The binder covers a surface of helices and adjoining loops on a DUF1311 domain-containing protein from Pseudomonas fluorescens, where nonpolar side chains lie among charged ones. All structures and binding effects described here are inferred by computation, not observed.

Target sequence: MHGRLYLSALLLAGPALASEPSRYSYDEAPTDGYMYAVRYQQAKLACESLPDDLEADYAKAMRLTKEASPKFERTYAKGLTANIRWRKPATSEDQQQECEQSQHALRVTVNLARQWFPGGW

Starting binder, a nanobody: QVQLVESGGGLVRPGGSLRLSCAASGSIDSNYIMGWYRQAPGKQRELVARIYPEDFTDYADSVKGRFTISRDNAKNAVYLQMNSLKPEDTAVYYCNAANVFPPALDYWGQGTQVTVSS

Here is the predicted structure of the unmutated complex.
């Protein structure tokens, strides 16, 4: 795995970590529209409700990503029709755990967008 | 945890064909987006092809019609059939696996060299 956190001129021991755009272009690619759609749908299935700030942050991350990614809408549309393989948990404790994991996936997605579009936050 | 190992690279003349393979250790199920990326010296790594959980595919414009991505879930493997190869296809080719669901981690192979030359 390439060093994903070697972005910007963080004062590490070498300009090679921050100087070549091609070294990091893939790791800096926006999250795919398919993933945005599937992760949100999973969270809505697993959680009774989502925190308002998380909903707002996710919508913003998605907007920024859509503006930057010509293929976003095509893959997003495919994600909306994805066959989500969520299995109903046996207990309410297991469903709460699924909800927490689903919210975490949204937060990871938001955090990646913050890294890729720092001026937009 | 997943490890990806590419194979099938080599030297080929323009107009020739190669088939790259990506073998996964650990469970790669239908919830992964699998992809092939390439990086030529001095250039940014770029997407070549992706295959999504429902098996729809996406290709870079420069390879559309010449390359085909496929997966075999029973063999835990992903392939890139490369036809009508051009010198511009010379690069190190990398396999990537991205889980759609939590935890949202990407896995990368070490890469395999493809050289298209007279």
């Amino acid at each position: 795995m390439h060093g994903r956190l070697y972005l910007s001129a963080l004062l590490l021991a070498g300009p090679a970590l921050a100087s070549e755009p091609s070294r990091y272009s893939y790791d800096e690619a926006p999250t795919d529209g398919y993933m945005y759609a599937v992760r949100y749908q999973q969270a809505k299935l697993a959680c009774e409700s989502l925190p308002d700030d998380l909903e707002a942050d996710y919508a913003k991350a998605m907007r920024l990503t859509k503006e930057a990614s010509p293929k976003f809408e095509r893959t997003y549309a495919k994600g909306l029709t994805a066959n989500i393989r969520w299995r109903k948990p046996a207990t309410s404790e297991d469903q709460q755990q699924e909800c927490e994991q689903s919210q975490h996936a949204l937060r990871v997605t938001v955090n990646l967008a913050r890294q890729w579009f720092p001026g937009g936050w | 945890q997943v490890q990806l190992v590419e194979s099938g690279g080599g030297l080929v003349r323009p107009g020739g064909s190669l088939r790259l393979s990506c073998a996964a250790s650990g469970s790669i199920d239908s919830n992964y987006i699998m992809g092939w990326y390439r990086q030529a010296p001095g250039k940014q790594r770029e997407l070549v092809a992706r295959i999504y959980p429902e098996d729809f595919t996406d290709y870079a414009d420069s390879v559309k019609g010449r390359f085909t991505i496929s997966r075999d879930n029973a063999k835990n493997a992903v392939y890139l059939q490369m036809n009508s190869l051009k010198p511009e296809d010379t690069a190190v080719y990398y396999c990537n696996a991205a889980n759609v669901f939590p935890p949202a981690l990407d896995y990368w192979g070490q890469g395999t060299q493809v050289t298209v030359s007279s």

Numbering is sequential along each chain. At the start, the binder's CDR2 loop forms salt bridges with target D32, K71 and R74, CDR1 rests against target M35, and CDR3 lies across target Y34, V38 and Q42.

## Trial 1: S30→P and D106→R

Between the starting design and a variant with S30→P in CDR1 and D106→R in CDR3, neither is predicted to bind better. P30 grazes target R85, where serine had no stable partner. Position 106 trades a faint contact with target Y26 for one with target P30 as the binder moves. Both sites seem peripheral in this design.

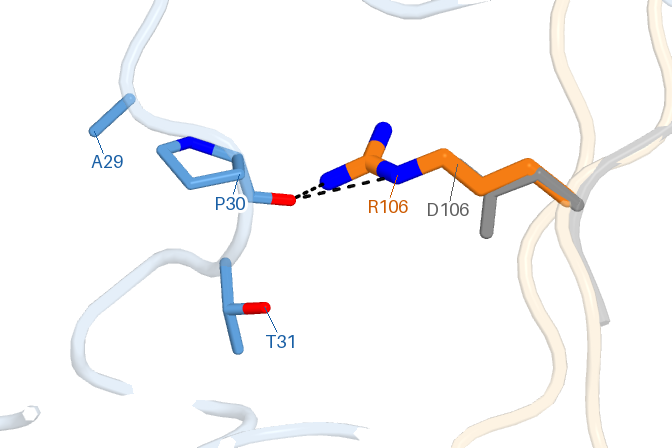
D106→R near target A29, P30 and T31, with the old binder laid onto the new pose, the old side chain gray, the new orange and target residues blue. Only one of the repeated predictions is pictured each time, with dashes for its possible hydrogen bonds; the description keeps to bonds found in a majority of the models.

## Trial 2: D106→Q

Should D106→Q be adopted, the target is expected to be held about equally tightly. Glutamine leaves target Y26 and only brushes target Y24, E28 and L112. The repositioned binder gains a salt bridge from its D61 to target K71 but brings its own K64 near that lysine, so the effects may cancel.

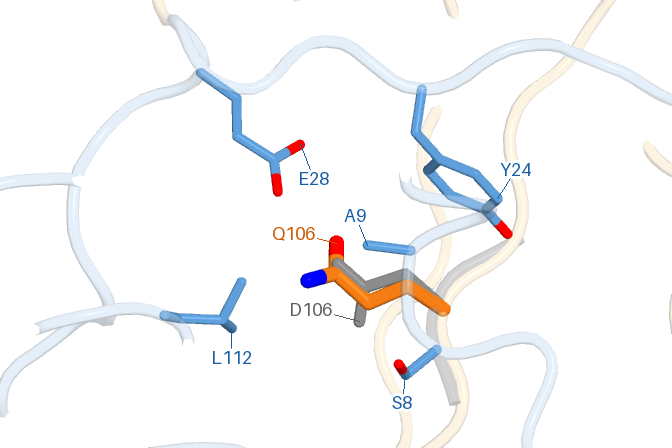
D106→Q near target Y24, E28 and L112, with the old binder laid onto the new pose.

## Trial 3: V100→A and Y107→F

Predicted binding after V100→A and Y107→F, both in CDR3, is about the same. Valine sits against target Y34 and V38 and hydrogen-bonds through its backbone to target R39; the smaller alanine only skims them. Neither ring at 107 engages the target. A new salt bridge between binder D61 and target K71 may compensate.

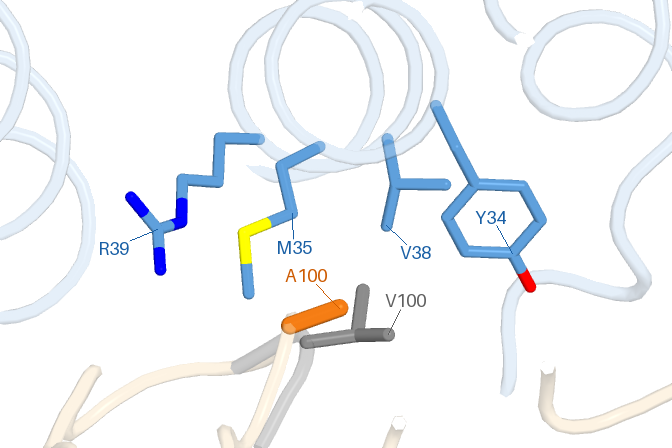
V100→A beside target Y34, M35, V38 and R39.

## Trial 4: E54→V

Of the starting design and its CDR2 variant E54→V, neither is the better predicted binder. Valine keeps contact with target A82 and adds target Y34, but gives up a hydrogen bond to the target's N83 backbone. Binder T57 also loses its bond to target R74. Added nonpolar contact plausibly offsets these losses.

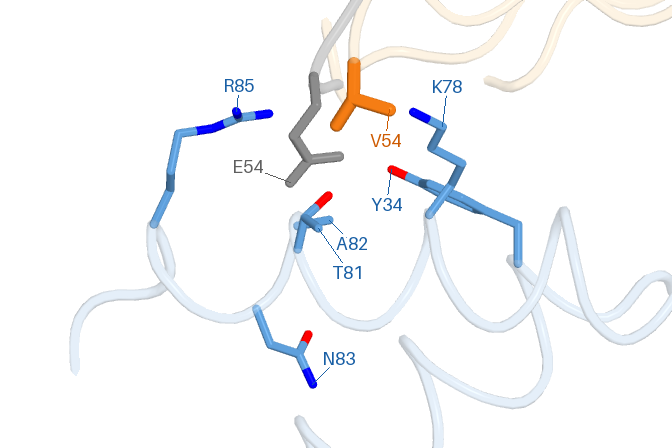
E54→V beside target Y34, A82 and N83.

## Trial 5: F56→R

With F56→R in CDR2, the target is predicted to be held far more weakly. Phenylalanine lies against target K78. The variant cannot be placed reliably, so its contacts are unknown, though a positive charge would be expected to sit poorly near target R74 and K78.

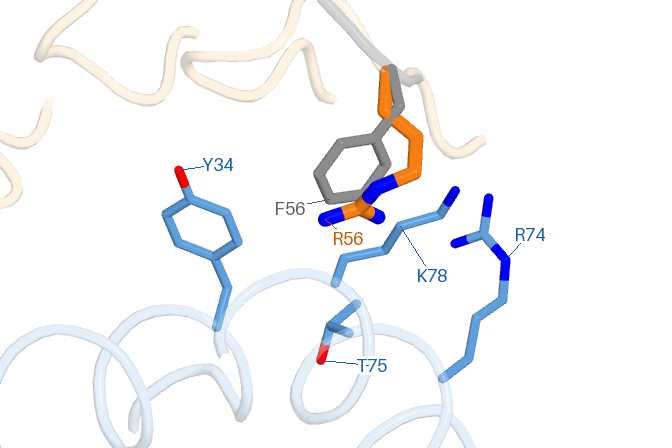
F56→R near target Y34, R74, T75 and K78, with the variant laid onto the earlier design's pose.

## Trial 6: V100→E

Modelled binding after V100→E is weaker. Glutamate meets target M35 and V38, but the contact with target Y34 and the backbone bond to target R39 disappear. This largely nonpolar patch probably offers a carboxylate little in exchange for the water it sheds.

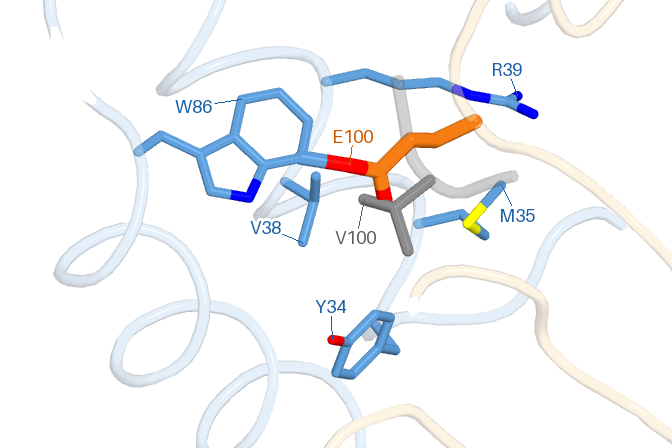
V100→E among target Y34, M35, V38 and R39.

## Trial 7: D58→W

Neither the starting design nor its CDR2 variant D58→W emerges as the better predicted binder. Tryptophan stays against target K71 but forfeits the salt bridges to target K71 and R74. Those bridges may be worth little, or the broad ring may make up for them.

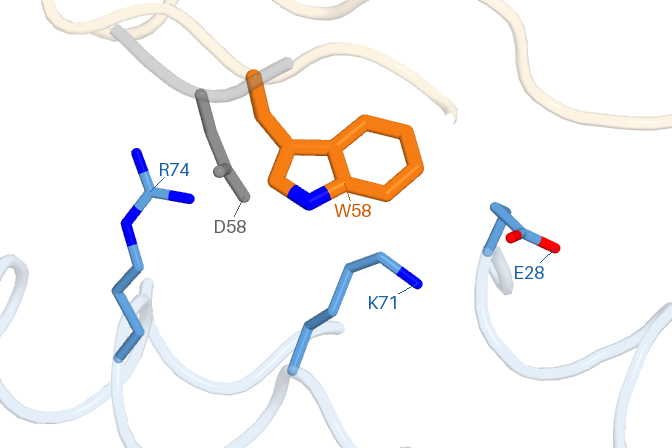
D58→W near target E28, K71 and R74.

## Trial 8: N31→E and N99→H

Should N31→E in CDR1 and N99→H in CDR3 be adopted, the target is predicted to be held more tightly. Where N31 had no lasting partner, E31 lies along target R85 and forms a salt bridge with it. H99, like asparagine, only grazes target M35 and R39. The charge pair is a plausible cause, but the edits are not tested separately. Both are carried forward in the best design so far.

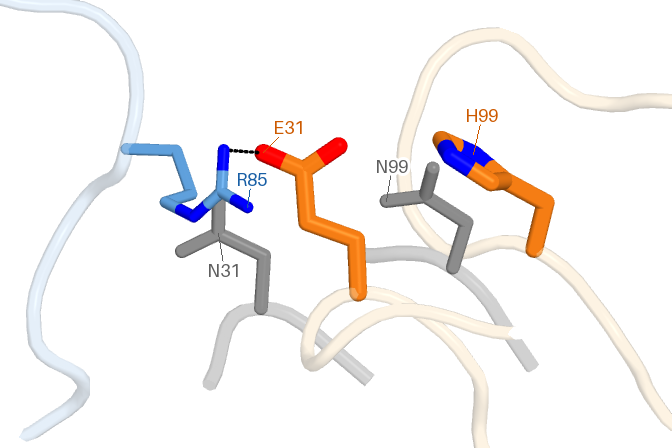
N31→E and N99→H, shown with target R85.

## Trial 9: A98→L and V100→I

Computed binding after the CDR3 edits A98→L and V100→I is about the same as for the best design so far. Both larger side chains settle against target M35. However, position 100 lets go of target Y34, V38 and R39, and binder F101 leaves target R39. Gains and losses may balance, and the pair is not kept.

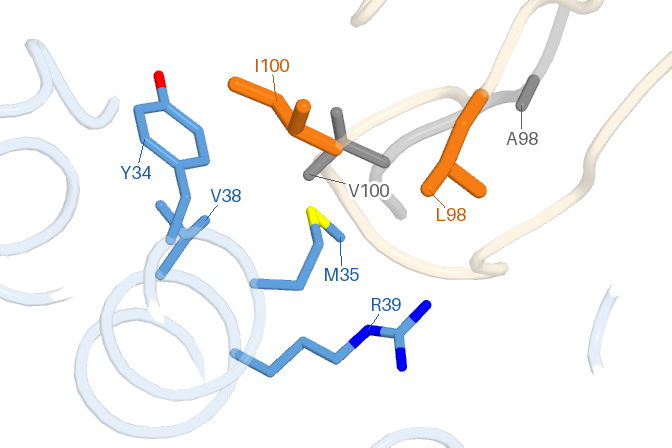
A98→L and V100→I beside target Y34, M35, V38 and R39.

## Trial 10: S30→D

Of the best design so far and its S30→D variant, the better predicted binder is the former. Aspartate turns a glancing contact with target R85 into a salt bridge. The binder also moves, bringing its P102 against target Q101 and taking its F101 off target R39. A second acid may compete with binder E31 for one arginine, though the contacts do not settle the cause.

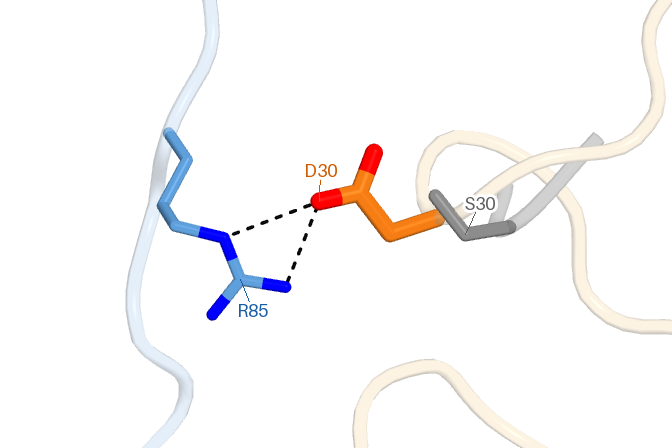
S30→D beside target R85.

## Trial 11: E54→Y

With E54→Y, the target is expected to be held far more weakly. In the best design so far, glutamate hydrogen-bonds to target Y34 as well as the target's N83 backbone. Tyrosine keeps only the latter bond, and binder V100 and F101 both lose target R39. The bulky ring may displace the binder enough to disturb CDR3.

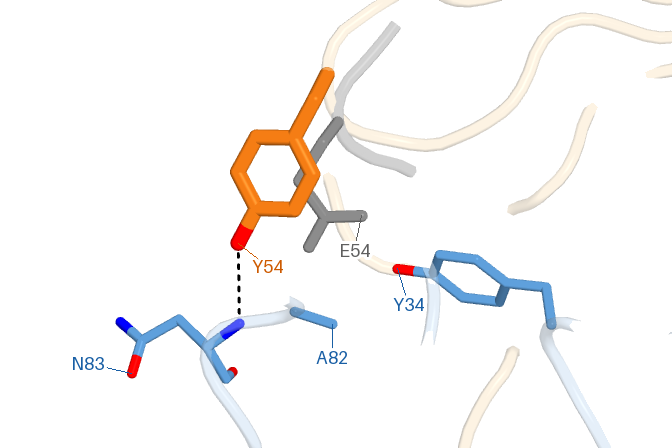
E54→Y beside target Y34, A82 and N83.

## Trial 12: F56→L

Predicted binding after F56→L is weaker. Phenylalanine here spans target R74, T75 and K78, whereas leucine reaches only the lysine. Binder T57 gains a backbone bond to that residue, but binder V100 loses target Y34. A flat ring seems to cover this helix better than a smaller, branched chain.

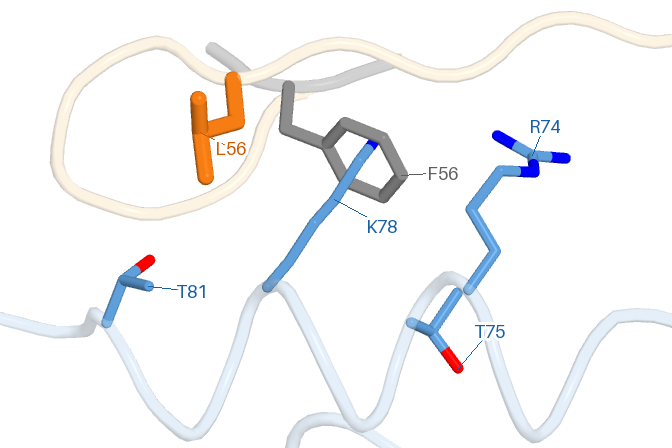
F56→L against target R74, T75 and K78.

## Trial 13: E54→L

Between the best design so far and its E54→L variant, the former is by far the better predicted binder. Leucine makes neither of glutamate's hydrogen bonds and finds no stable contact. Valine's earlier tolerance may reflect its different shape, or a starting design in which E54 had no bond to target Y34 to lose.

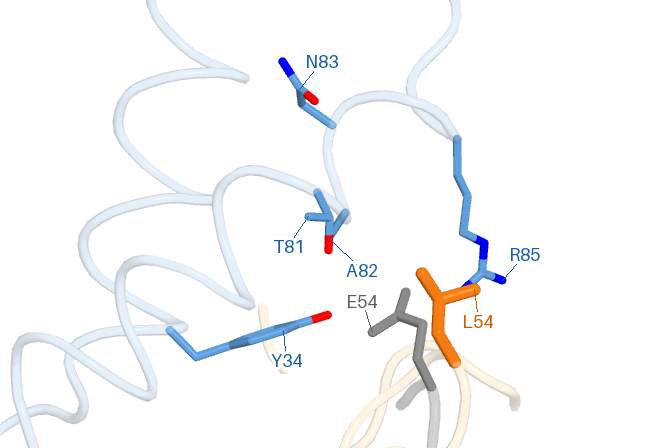
E54→L near target Y34, A82 and N83.

## Trial 14: P102→Y

Should P102→Y be adopted in CDR3, the target is predicted to be held far more tightly. Proline has no consistent partner in the best design so far, while tyrosine reaches out to hydrogen-bond with target E98. As the binder resettles, its F101 moves from target R39 to target R87, and its H99 backbone bonds to target R39. Both the longer reach and a freer backbone may contribute. The edit is kept.

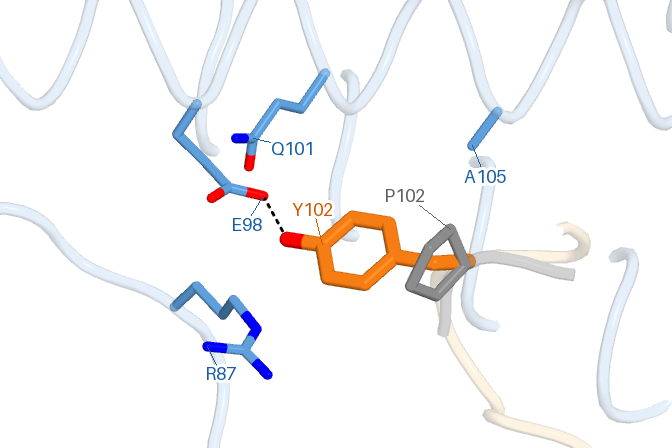
P102→Y near target R87, E98, Q101 and A105.

## Trial 15: D29→S and Y102→P

Modelled binding after D29→S in CDR1 and Y102→P is far weaker. Serine loses a faint contact with target R85. Proline rests against target Q101 and A105 without bonding to target E98, and binder F101 leaves target W86 and R87. This agrees with the previous trial, though D29→S may share the cost.

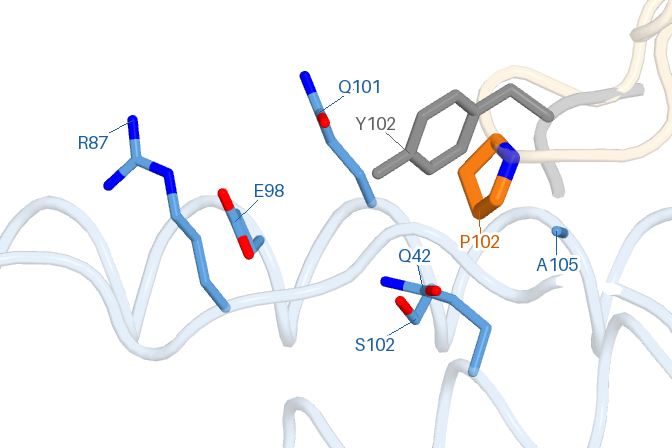
Y102→P near target R87, E98, Q101 and A105.

## Trial 16: A98→L

Of the best design so far and its A98→L variant, the better predicted binder is the variant. Alanine scarcely reaches target M35, whereas leucine fits against it, probably filling a nonpolar gap. Binder E54 also closes on target Y34, while binder V100 loses target V38. The edit is kept; in trial 9, V100→I or the different background may have masked its benefit.

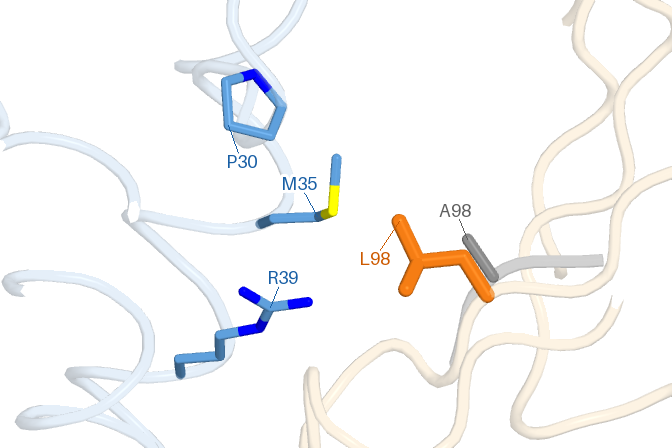
A98→L beside target P30, M35 and R39.

## Trial 17: E31→F and Y102→R

With E31→F and Y102→R, the target is expected to be held more weakly. F31 exchanges the salt bridge to target R85 for contact with target I84. R102 pairs with target E98 but lacks the hydrogen bond and packing that tyrosine now has with target R87, and binder F101 loses target W86 and R87. Repulsion between the arginines is possible, but either edit could be responsible.

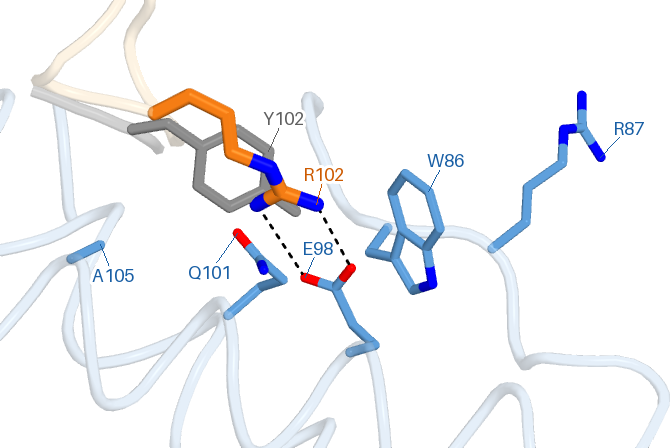
Y102→R near target W86, R87, E98 and Q101.

## Trial 18: P103→L

Computed binding after P103→L in CDR3 is far weaker. Proline nestles against target R39, A105 and V108, and leucine keeps all but A105. That small change hardly explains so large a loss; proline's ring may also hold the loop in shape.

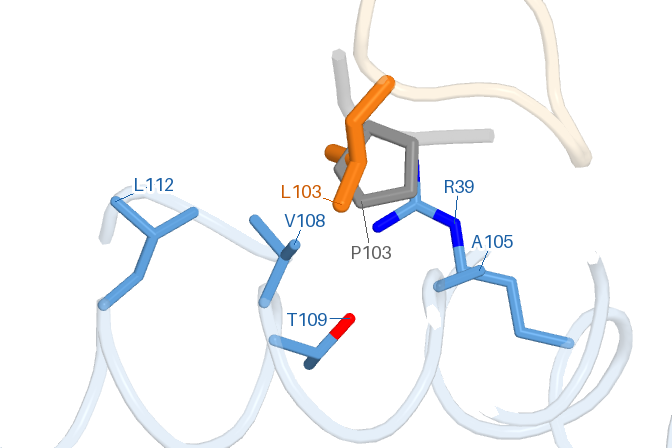
P103→L beside target R39, A105 and V108.

## Trial 19: L98→Y and D106→E

Between the best design so far and a variant with L98→Y and D106→E, the former is the better predicted binder. Tyrosine still meets target M35, but E106 loses the salt bridge that aspartate now makes with target R23, and binder E54 eases away from target Y34. Extra bulk at 98, extra length at 106 or both may spoil the fit.

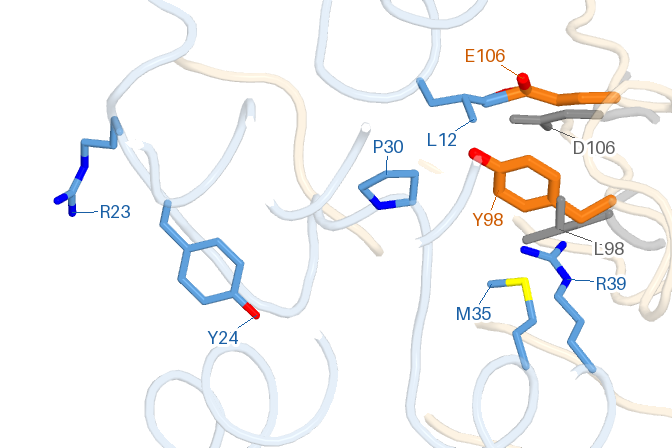
L98→Y and D106→E near target R23, Y24, M35 and R39.

## The resulting design

The best design overall comes from trial 16 and carries N31→E, A98→L, N99→H and P102→Y. It is predicted to bind far better than the start, with a confidently modelled interface.

Its sequence: QVQLVESGGGLVRPGGSLRLSCAASGSIDSEYIMGWYRQAPGKQRELVARIYPEDFTDYADSVKGRFTISRDNAKNAVYLQMNSLKPEDTAVYYCNALHVFYPALDYWGQGTQVTVSS

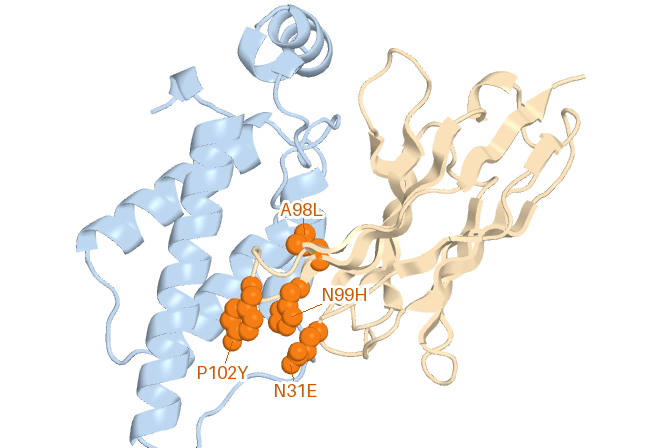
The final complex, with the target pale blue, the binder pale orange and side chains that differ from the start as orange spheres.

The predictions favor a nonpolar center over target Y34, M35 and V38, bordered by well-placed polar partners. In the binder's CDR3, that means leucine at 98 against target M35, phenylalanine at 101 reaching target W86 and R87, tyrosine at 102 bonding to target R87 and E98, and proline at 103. In CDR2, they favor a hydrogen-bonding glutamate at 54 and an aromatic ring at 56. Binder acids at 31 and 106 pair with target R85 and R23, although the value of those bridges is never isolated.

The predictions argue against an acid at binder position 100, a second acid beside binder E31, tyrosine or leucine at 54, arginine or leucine at 56, and leucine at 103. They favor a new contact, even a salt bridge, only when the rest of the interface remains well seated.